Binder design against the ribonuclease P protein component

The target was the ribonuclease P protein component from Daejeonella sp.

Target sequence: MNSLKKEERLCNIKLIEKLYHSGSSFLVYPFRIIWHSSEAISEFPVQILISVPKKKFKRAVDRNLLKRRIREIYRTQKAENLFPFLNERSEKIVLGINYIGNEIAEYVSMEKKFNTAMLRLKKNISEQTCSKSL

Starting minibinder sequence: EEEEEELTEEERKYIYSKFVAVEYYYFDADGDDDAFDDIDFDELSQKDFILAASAAPAMARIVKNKGLSRKQKKKKLKKVIKKFKKKRKKQ

Folding the sequences together gives this model.
Amino acid sequence: MNSLKKEERLCNIKLIEKLYHSGSSFLVYPFRIIWHSSEAISEFPVQILISVPKKKFKRAVDRNLLKRRIREIYRTQKAENLFPFLNERSEKIVLGINYIGNEIAEYVSMEKKFNTAMLRLKKNISEQTCSKSL
Amino acid sequence: EEEEEELTEEERKYIYSKFVAVEYYYFDADGDDDAFDDIDFDELSQKDFILAASAAPAMARIVKNKGLSRKQKKKKLKKVIKKFKKKRKKQ
Repeated sequence: MNSLKKEERLCNIKLIEKLYHSGSSFLVYPFRIIWHSSEAISEFPVQILISVPKKKFKRAVDRNLLKRRIREIYRTQKAENLFPFLNERSEKIVLGINYIGNEIAEYVSMEKKFNTAMLRLKKNISEQTCSKSL
Repeated sequence: EEEEEELTEEERKYIYSKFVAVEYYYFDADGDDDAFDDIDFDELSQKDFILAASAAPAMARIVKNKGLSRKQKKKKLKKVIKKFKKKRKKQ
């Protein structure tokens, strides 16, 4: 039910370029969230990219641990929160999640901060789509 | 001299987005991340971006080359990145 399907993963270099060139971003430490609206035809409202910096985490096991945790947290929170919100509005986004912490945070702490980040994301999406009424 | 002119915000965004996309799509996704191990794109100076300005189009040409396999593209991209790093060190 909370699976992460292949089509949910951002695997298009031009979309990645667009995300990092023109995406809206904000920080909820230890995460940097980057996003933009998408018009791509897809069953899923979100295409996601998860990144952990190589300069700060030189060991692959540490980077993979962080990526796995973020994917797990995302899988849970997308089903409960983000997807219902986007589907209700018939909106689709490209989403980047960058880990900017200097150390591997505890799972519970990451989960709490990620939830905060998703609430702020929803607010930002609402404000941007609401710009049509201005 | 064109060196006195700073890169525009659009030029910086283009260079930044190209490097990050290449890193993620060709290297980080495969776990093959040695090429970028000394580069933090959030800490690049304006001089670094000026040096990167020639590298970004070179990478774009490699990415668009339909005659190259993914492995061949990675090899050529590593060369471009290595050249950038050498020029940066000479500063």

All structures and binding effects described here were predicted by computation, not measured in experiments.

Step 1 changed the binder's first helix: Y to W at position 16, A to L at 21 and Y to M at 25. Y16 had touched target Y20 and R32, A21 target I13, I16 and E17, and Y25 target C11, I13 and I16. Carrying these replacements, the modelled complex appeared far less stable than with the parent sequence, the best design so far. The binder could not be placed reliably, perhaps because the larger side chains crowded the interface.

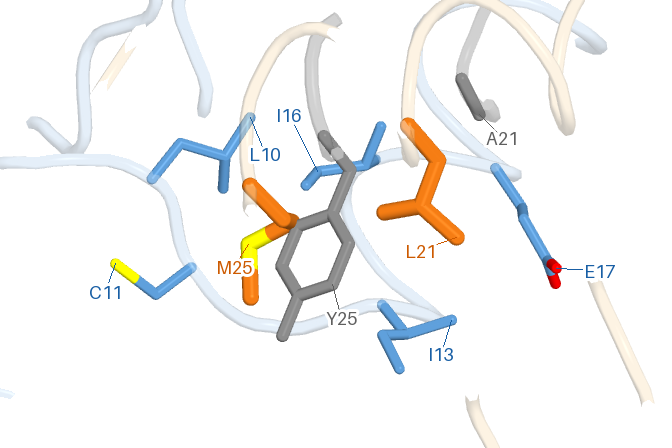
Binder A to L at 21 and Y to M at 25 (old side chains gray, new orange), with target C11, I13, I16 and E17 (blue). Throughout, dashed lines are the polar contacts of just the one model drawn; the text goes by what most predictions agree on, which may be fewer bonds.

Step 2 tried E to I at position 10, where the glutamate hydrogen-bonded to target H21. In the model, this left the binder worse at binding, and it was dropped. I10 only grazed H21, and its inability to form that hydrogen bond probably explained the loss.

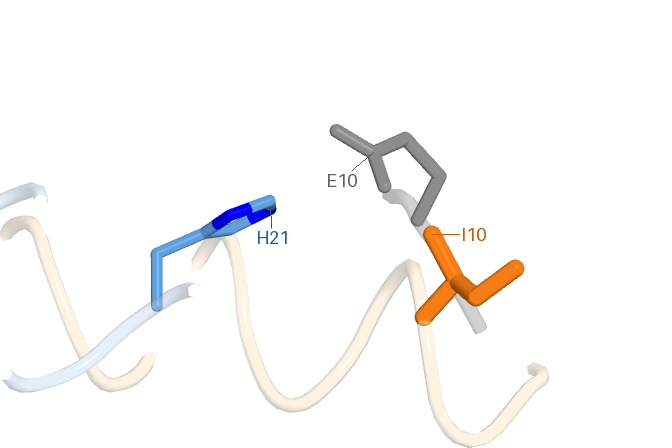
Binder E to I at 10, with target H21.

Step 3 made D to N at position 37, a loop residue that brushed target K55 and K58. With it in place, the binder was predicted to outperform the parent sequence, and it became the new parent. N37 made only faint contact with target K54 and K55, which did not explain the gain.

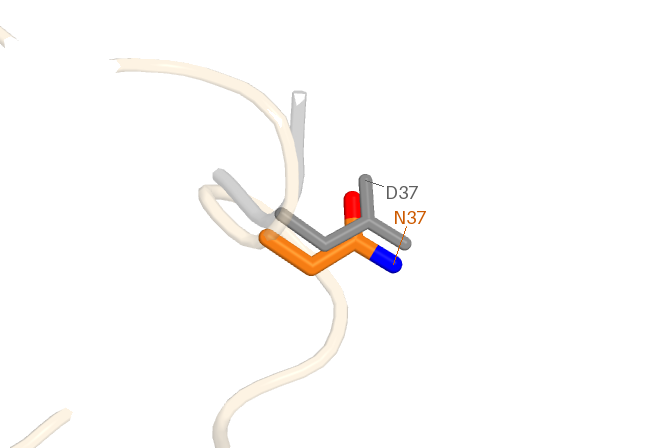
Binder D to N at 37, with no target residue close enough to draw.

Step 4 combined K to R at position 13, K to M at 18 and D to E at 34. K13 had rested on target H21, K18 had formed a salt bridge with target E17, and D34 had no regular partner. Predicted binding went sharply downward, and the parent stayed. No dependable structure emerged, but methionine's inability to pair with a negative charge was a plausible cause.

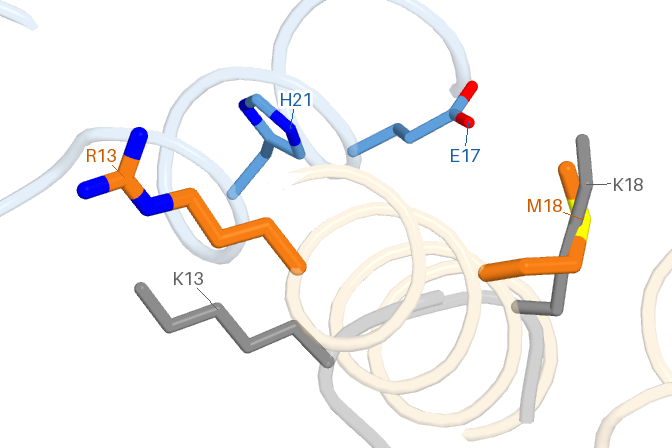
Binder K to R at 13 and K to M at 18, with target E17 and H21.

Step 5 tested Y to H at position 24, whose ring lay against target I16 and L49. The modelled complex appeared about as stable as with the parent sequence, which was retained. H24 kept both contacts and added target S51, while binder Y25 lost target I16, so the changes may have cancelled.

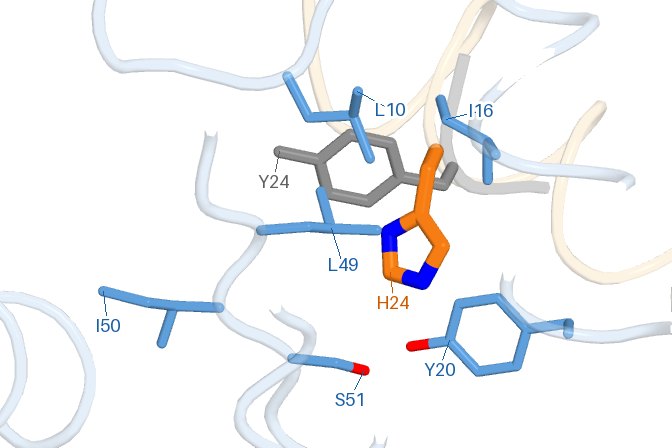
Binder Y to H at 24, with target I16, Y20, L49 and S51.

Step 6 made K to L at position 13, D to T at 33 and V to I at 63. K13 had touched target H21 and V63 target I13, while D33 lay against target K54 and R63, forming a salt bridge with the latter. The model made this a worse binder, and it was set aside. All three kept their partners, but T33 held R63 by a hydrogen bond, possibly a poor substitute for paired charges.

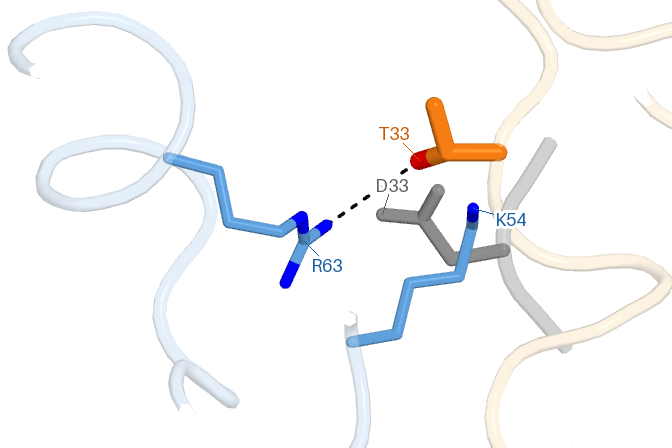
Binder D to T at 33, with target K54 and R63.

Step 7 introduced Y to S at position 16, E to I at 23 and Y to V at 26. Y16 had leaned on target Y20 and Y26 on target I13, and E23 had a salt bridge to target K54. The variant was predicted to underperform the parent sequence by a wide margin and was discarded. Its position on the target was uncertain; losing two rings and a charge may have left too little to anchor it.

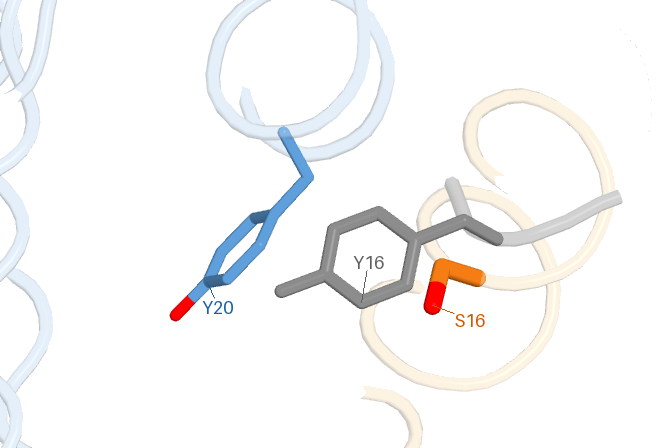
Binder Y to S at 16, with target Y20.

Step 8 brought together S to A at position 17, Y to H at 24 and K to R at 89. S17 had sat against target E17, Y20 and H21, and Y24 against target I16 and L49, while K89 had no lasting contact. Predicted binding moved upward, and all three were carried forward. A17 kept its neighbours, H24 added target Y20 and S51, and R89 stayed free, although binder Y25 lost target I16 and binder D28 its salt bridge to target K67. Since histidine alone had been neutral, alanine's preference for helices may have helped, but it was not tested separately.

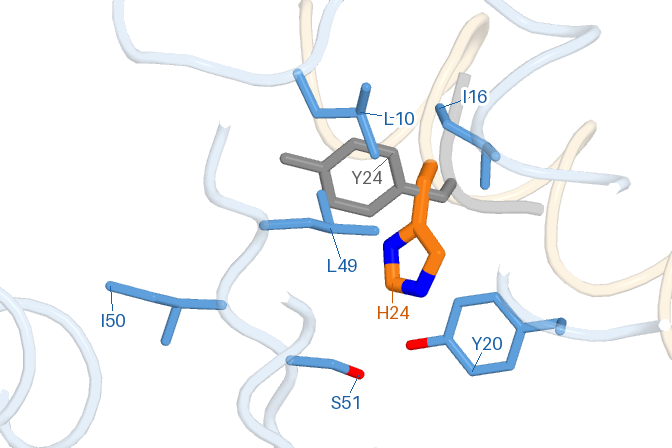
Binder Y to H at 24, with target I16, Y20, L49 and S51.

Step 9 made Y to Q at position 16, A to M at 21, N to W at 37 and D to Y at 42. Y16 had touched target Y20, and A21 target I16 and E17; N37 had skimmed target K54 and K55, and D42 had paired with target R32. The computed complex appeared much less stable, so the parent stood. No trustworthy arrangement was found. As in step 1, a long side chain at 21 may not have fitted against the target helix.

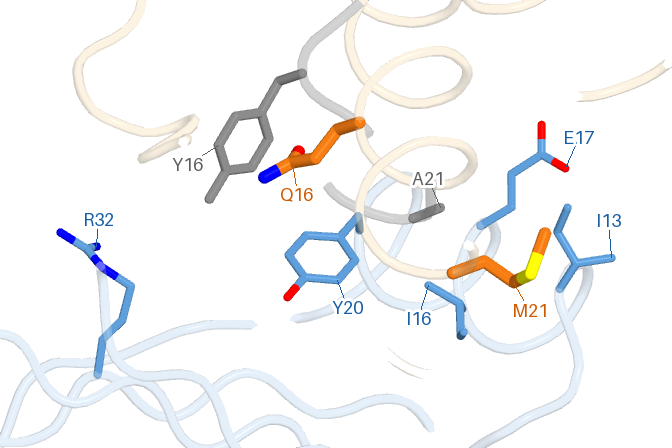
Binder A to M at 21 and Y to Q at 16, with target I13, I16, E17, Y20 and R32.

Step 10 tried K to M at position 18, D to E at 28 and D to A at 33. The old residues had salt bridges to target E17, K54 and R63, respectively. In the model, the set left the binder far worse at binding, and it was not kept. The new contacts could not be determined, but removing the charges at 18 and 33 was a likely cost.

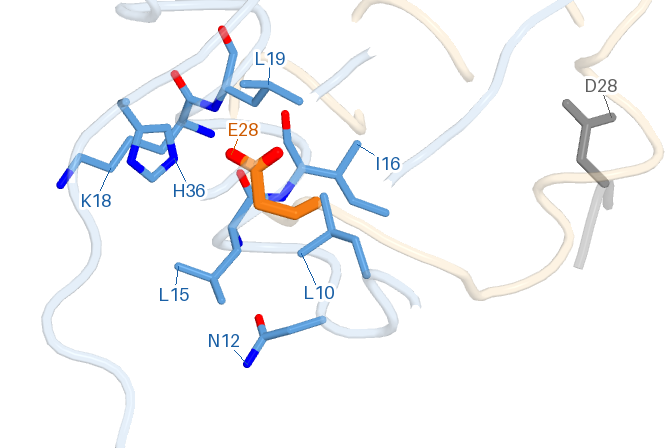
Binder D to E at 28, overlaid on the earlier design's pose, with target N12, L15, I16, K18 and L19.

Step 11 combined A to M at position 21, Y to K at 25 and F to H at 36. A21 had met target I16 and E17, Y25 had covered target C11 and I13, and F36 had grazed target K54. With these in place, the binder was predicted to fall far short of the parent sequence, which remained. It found no convincing placement. Bulk at 21 was again suspect, as was a charge facing the nonpolar target I13.

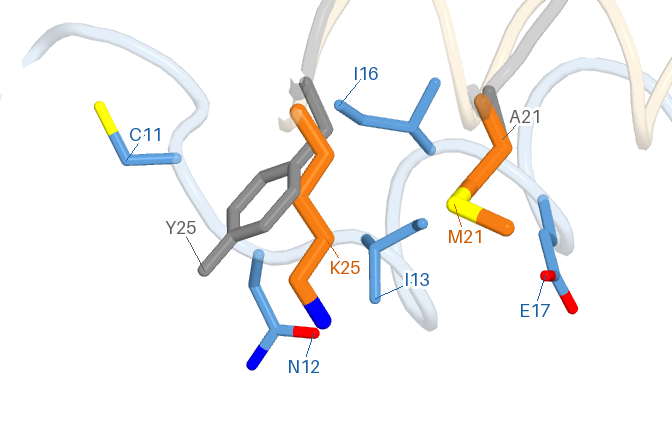
Binder A to M at 21 and Y to K at 25, overlaid on the earlier design's pose, with target C11, I13, I16 and E17.

Step 12 made K to R at position 13, Y to R at 14, D to E at 34 and K to N at 90. K13 had rested on target H21 and Y14 had brushed it; the others had no consistent contact. The direction of predicted binding was upward, and this became the parent sequence. The new residues had the same contacts as the old, leaving the gain unexplained.

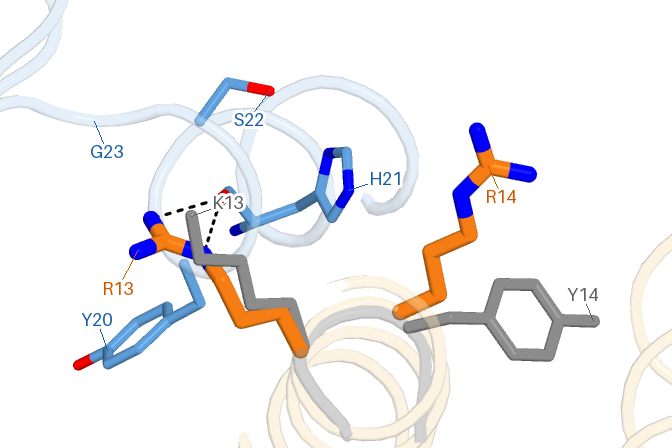
Binder K to R at 13 and Y to R at 14, with target Y20, H21, S22 and G23.

Step 13 tested K to M at position 18 alone, where the lysine had a salt bridge to target E17. Carrying it, the modelled complex appeared far less stable, and the lysine was retained. M18 scarcely reached E17. This suggested that the charge pair was important, and that its loss could account for steps 4 and 10.

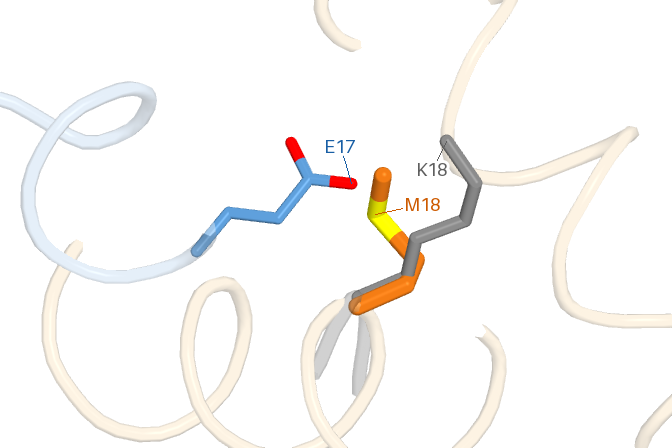
Binder K to M at 18, with target E17.

Step 14 introduced E to D at position 10, E to L at 23 and Y to F at 25. E10 had hydrogen-bonded to target H21, E23 had paired with target K54, and Y25 had covered target C11, N12 and I13. The model showed worse binding, and the parent stayed. D10 and F25 preserved their contacts, but binder L23, D28 and D33 all lost their hold on K54, with D28 turning to target K67, and binder H24 lost target S51. The disruption around K54 seemed the likeliest cause.

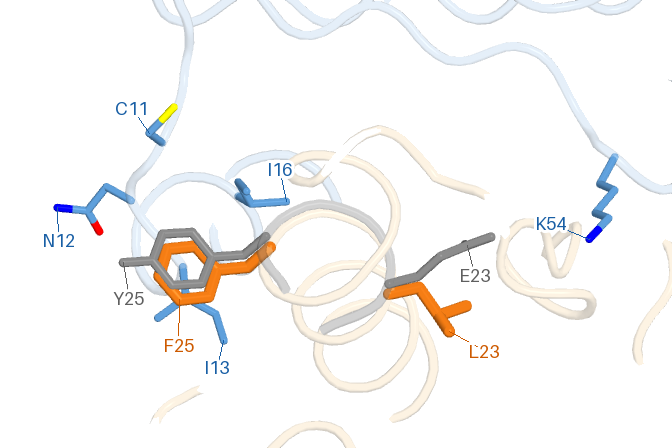
Binder Y to F at 25 and E to L at 23, with target C11, N12, I13 and K54.

Step 15 tried V to I at position 22, which lightly touched target I13. The binder was predicted to roughly match the parent sequence and was not adopted. I22 remained at the edge of the interface, apparently gaining little from its extra carbon, and binder V63 lost contact with target I13.

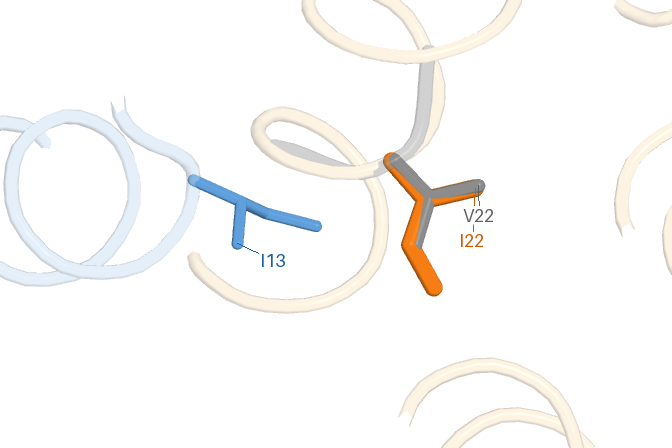
Binder V to I at 22, with target I13.

Step 16 made Y to Q at position 16, D to F at 28, D to T at 33 and E to R at 43. Y16 had lain against target Y20, and the acids had paired with target K54, R63 and K55, respectively. Predicted binding went steeply downward, and the set was dropped. The binder shifted: Q16, F28 and R43 had no stable partners, T33 just reached target K67, and binder E23 lost its bridge to K54 as binder E34 moved against that lysine. Stripping negative charge from opposite a basic patch probably contributed.

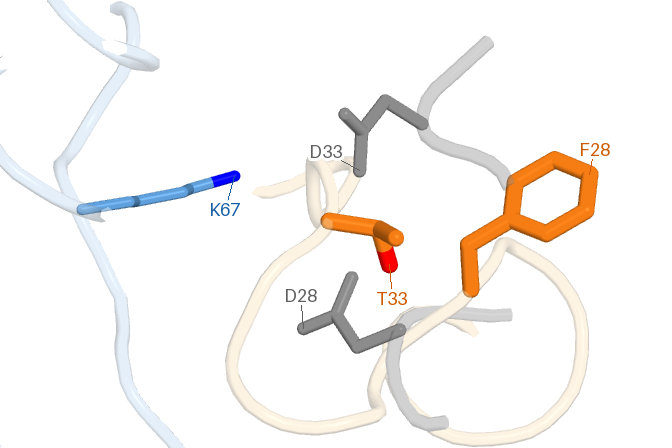
Binder D to T at 33 and D to F at 28, with the old binder overlaid on the new pose and target K67 drawn.

Step 17 tested N to D at position 65, a loop residue without a persistent target contact. The modelled complex appeared about as stable as before, and the parent was kept. D65 also found no partner, presumably leaving its charge with little to do.

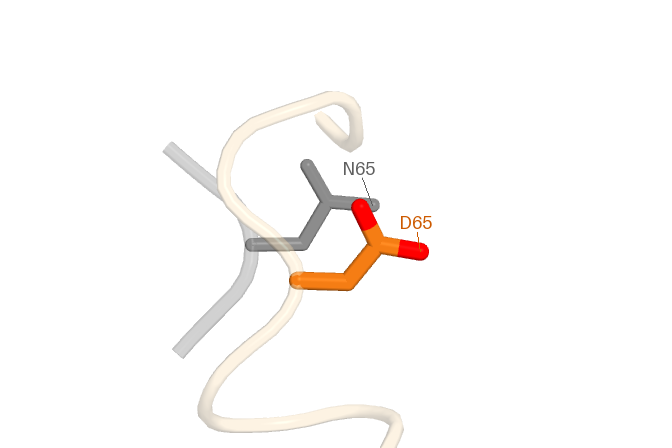
Binder N to D at 65, with no target residue close enough to draw.

Step 18 combined R to H at position 14, A to L at 17, Y to E at 26 and D to E at 33. R14 had grazed target H21, A17 had nestled among target E17, Y20 and H21, Y26 had touched target I13, and D33 had engaged target K54 and R63. In the model, these left the binder far worse at binding, and they were discarded. No reliable complex resulted; crowding at 17 or a charge beside target I13 may have been responsible.

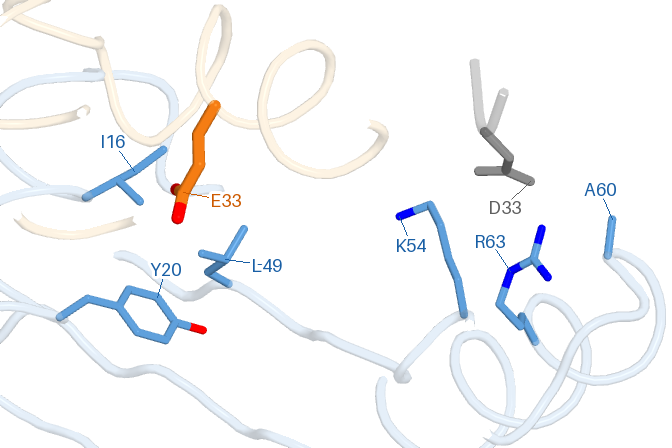
Binder D to E at 33, overlaid on the earlier design's pose, with target residues including K54, A60 and R63.

The best design came from step 12 and carried the replacements of steps 3, 8 and 12. It was predicted to bind far better than the start, with a confidently modelled interface.

Final sequence: EEEEEELTEEERRRIYAKFVAVEHYYFDADGDDEAFNDIDFDELSQKDFILAASAAPAMARIVKNKGLSRKQKKKKLKKVIKKFKKKRRNQ

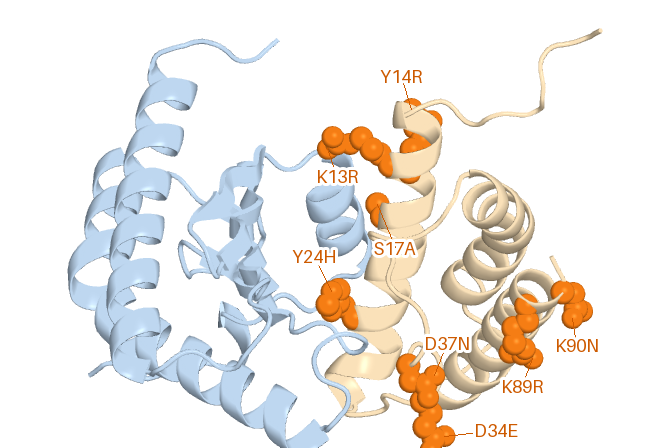
The whole final complex, with the target pale blue, the binder pale orange and side chains that differ from the start as orange spheres.

The predictions favored a binder helix lying closely against target I13, I16, E17, Y20 and H21. The clearest needs, each tested alone, were a positive charge at binder position 18 for target E17 and a hydrogen-bonding side chain at 10 for target H21. Combined replacements suggested small residues at 17 and 21, tyrosine at 16 against target Y20, and aromatic rings at 25 and 26 around target I13. Either tyrosine or histidine served at 24, over target I16 and L49.

The predictions also favored acids at binder positions 23 and 28 for target K54, at 33 for target R63 and at 43 for target K55. They argued against neutralizing binder K18 and, less certainly because the replacements came in groups, against removing those acids, adding bulk at 17 or 21, replacing Y16, or putting charges at 25 or 26.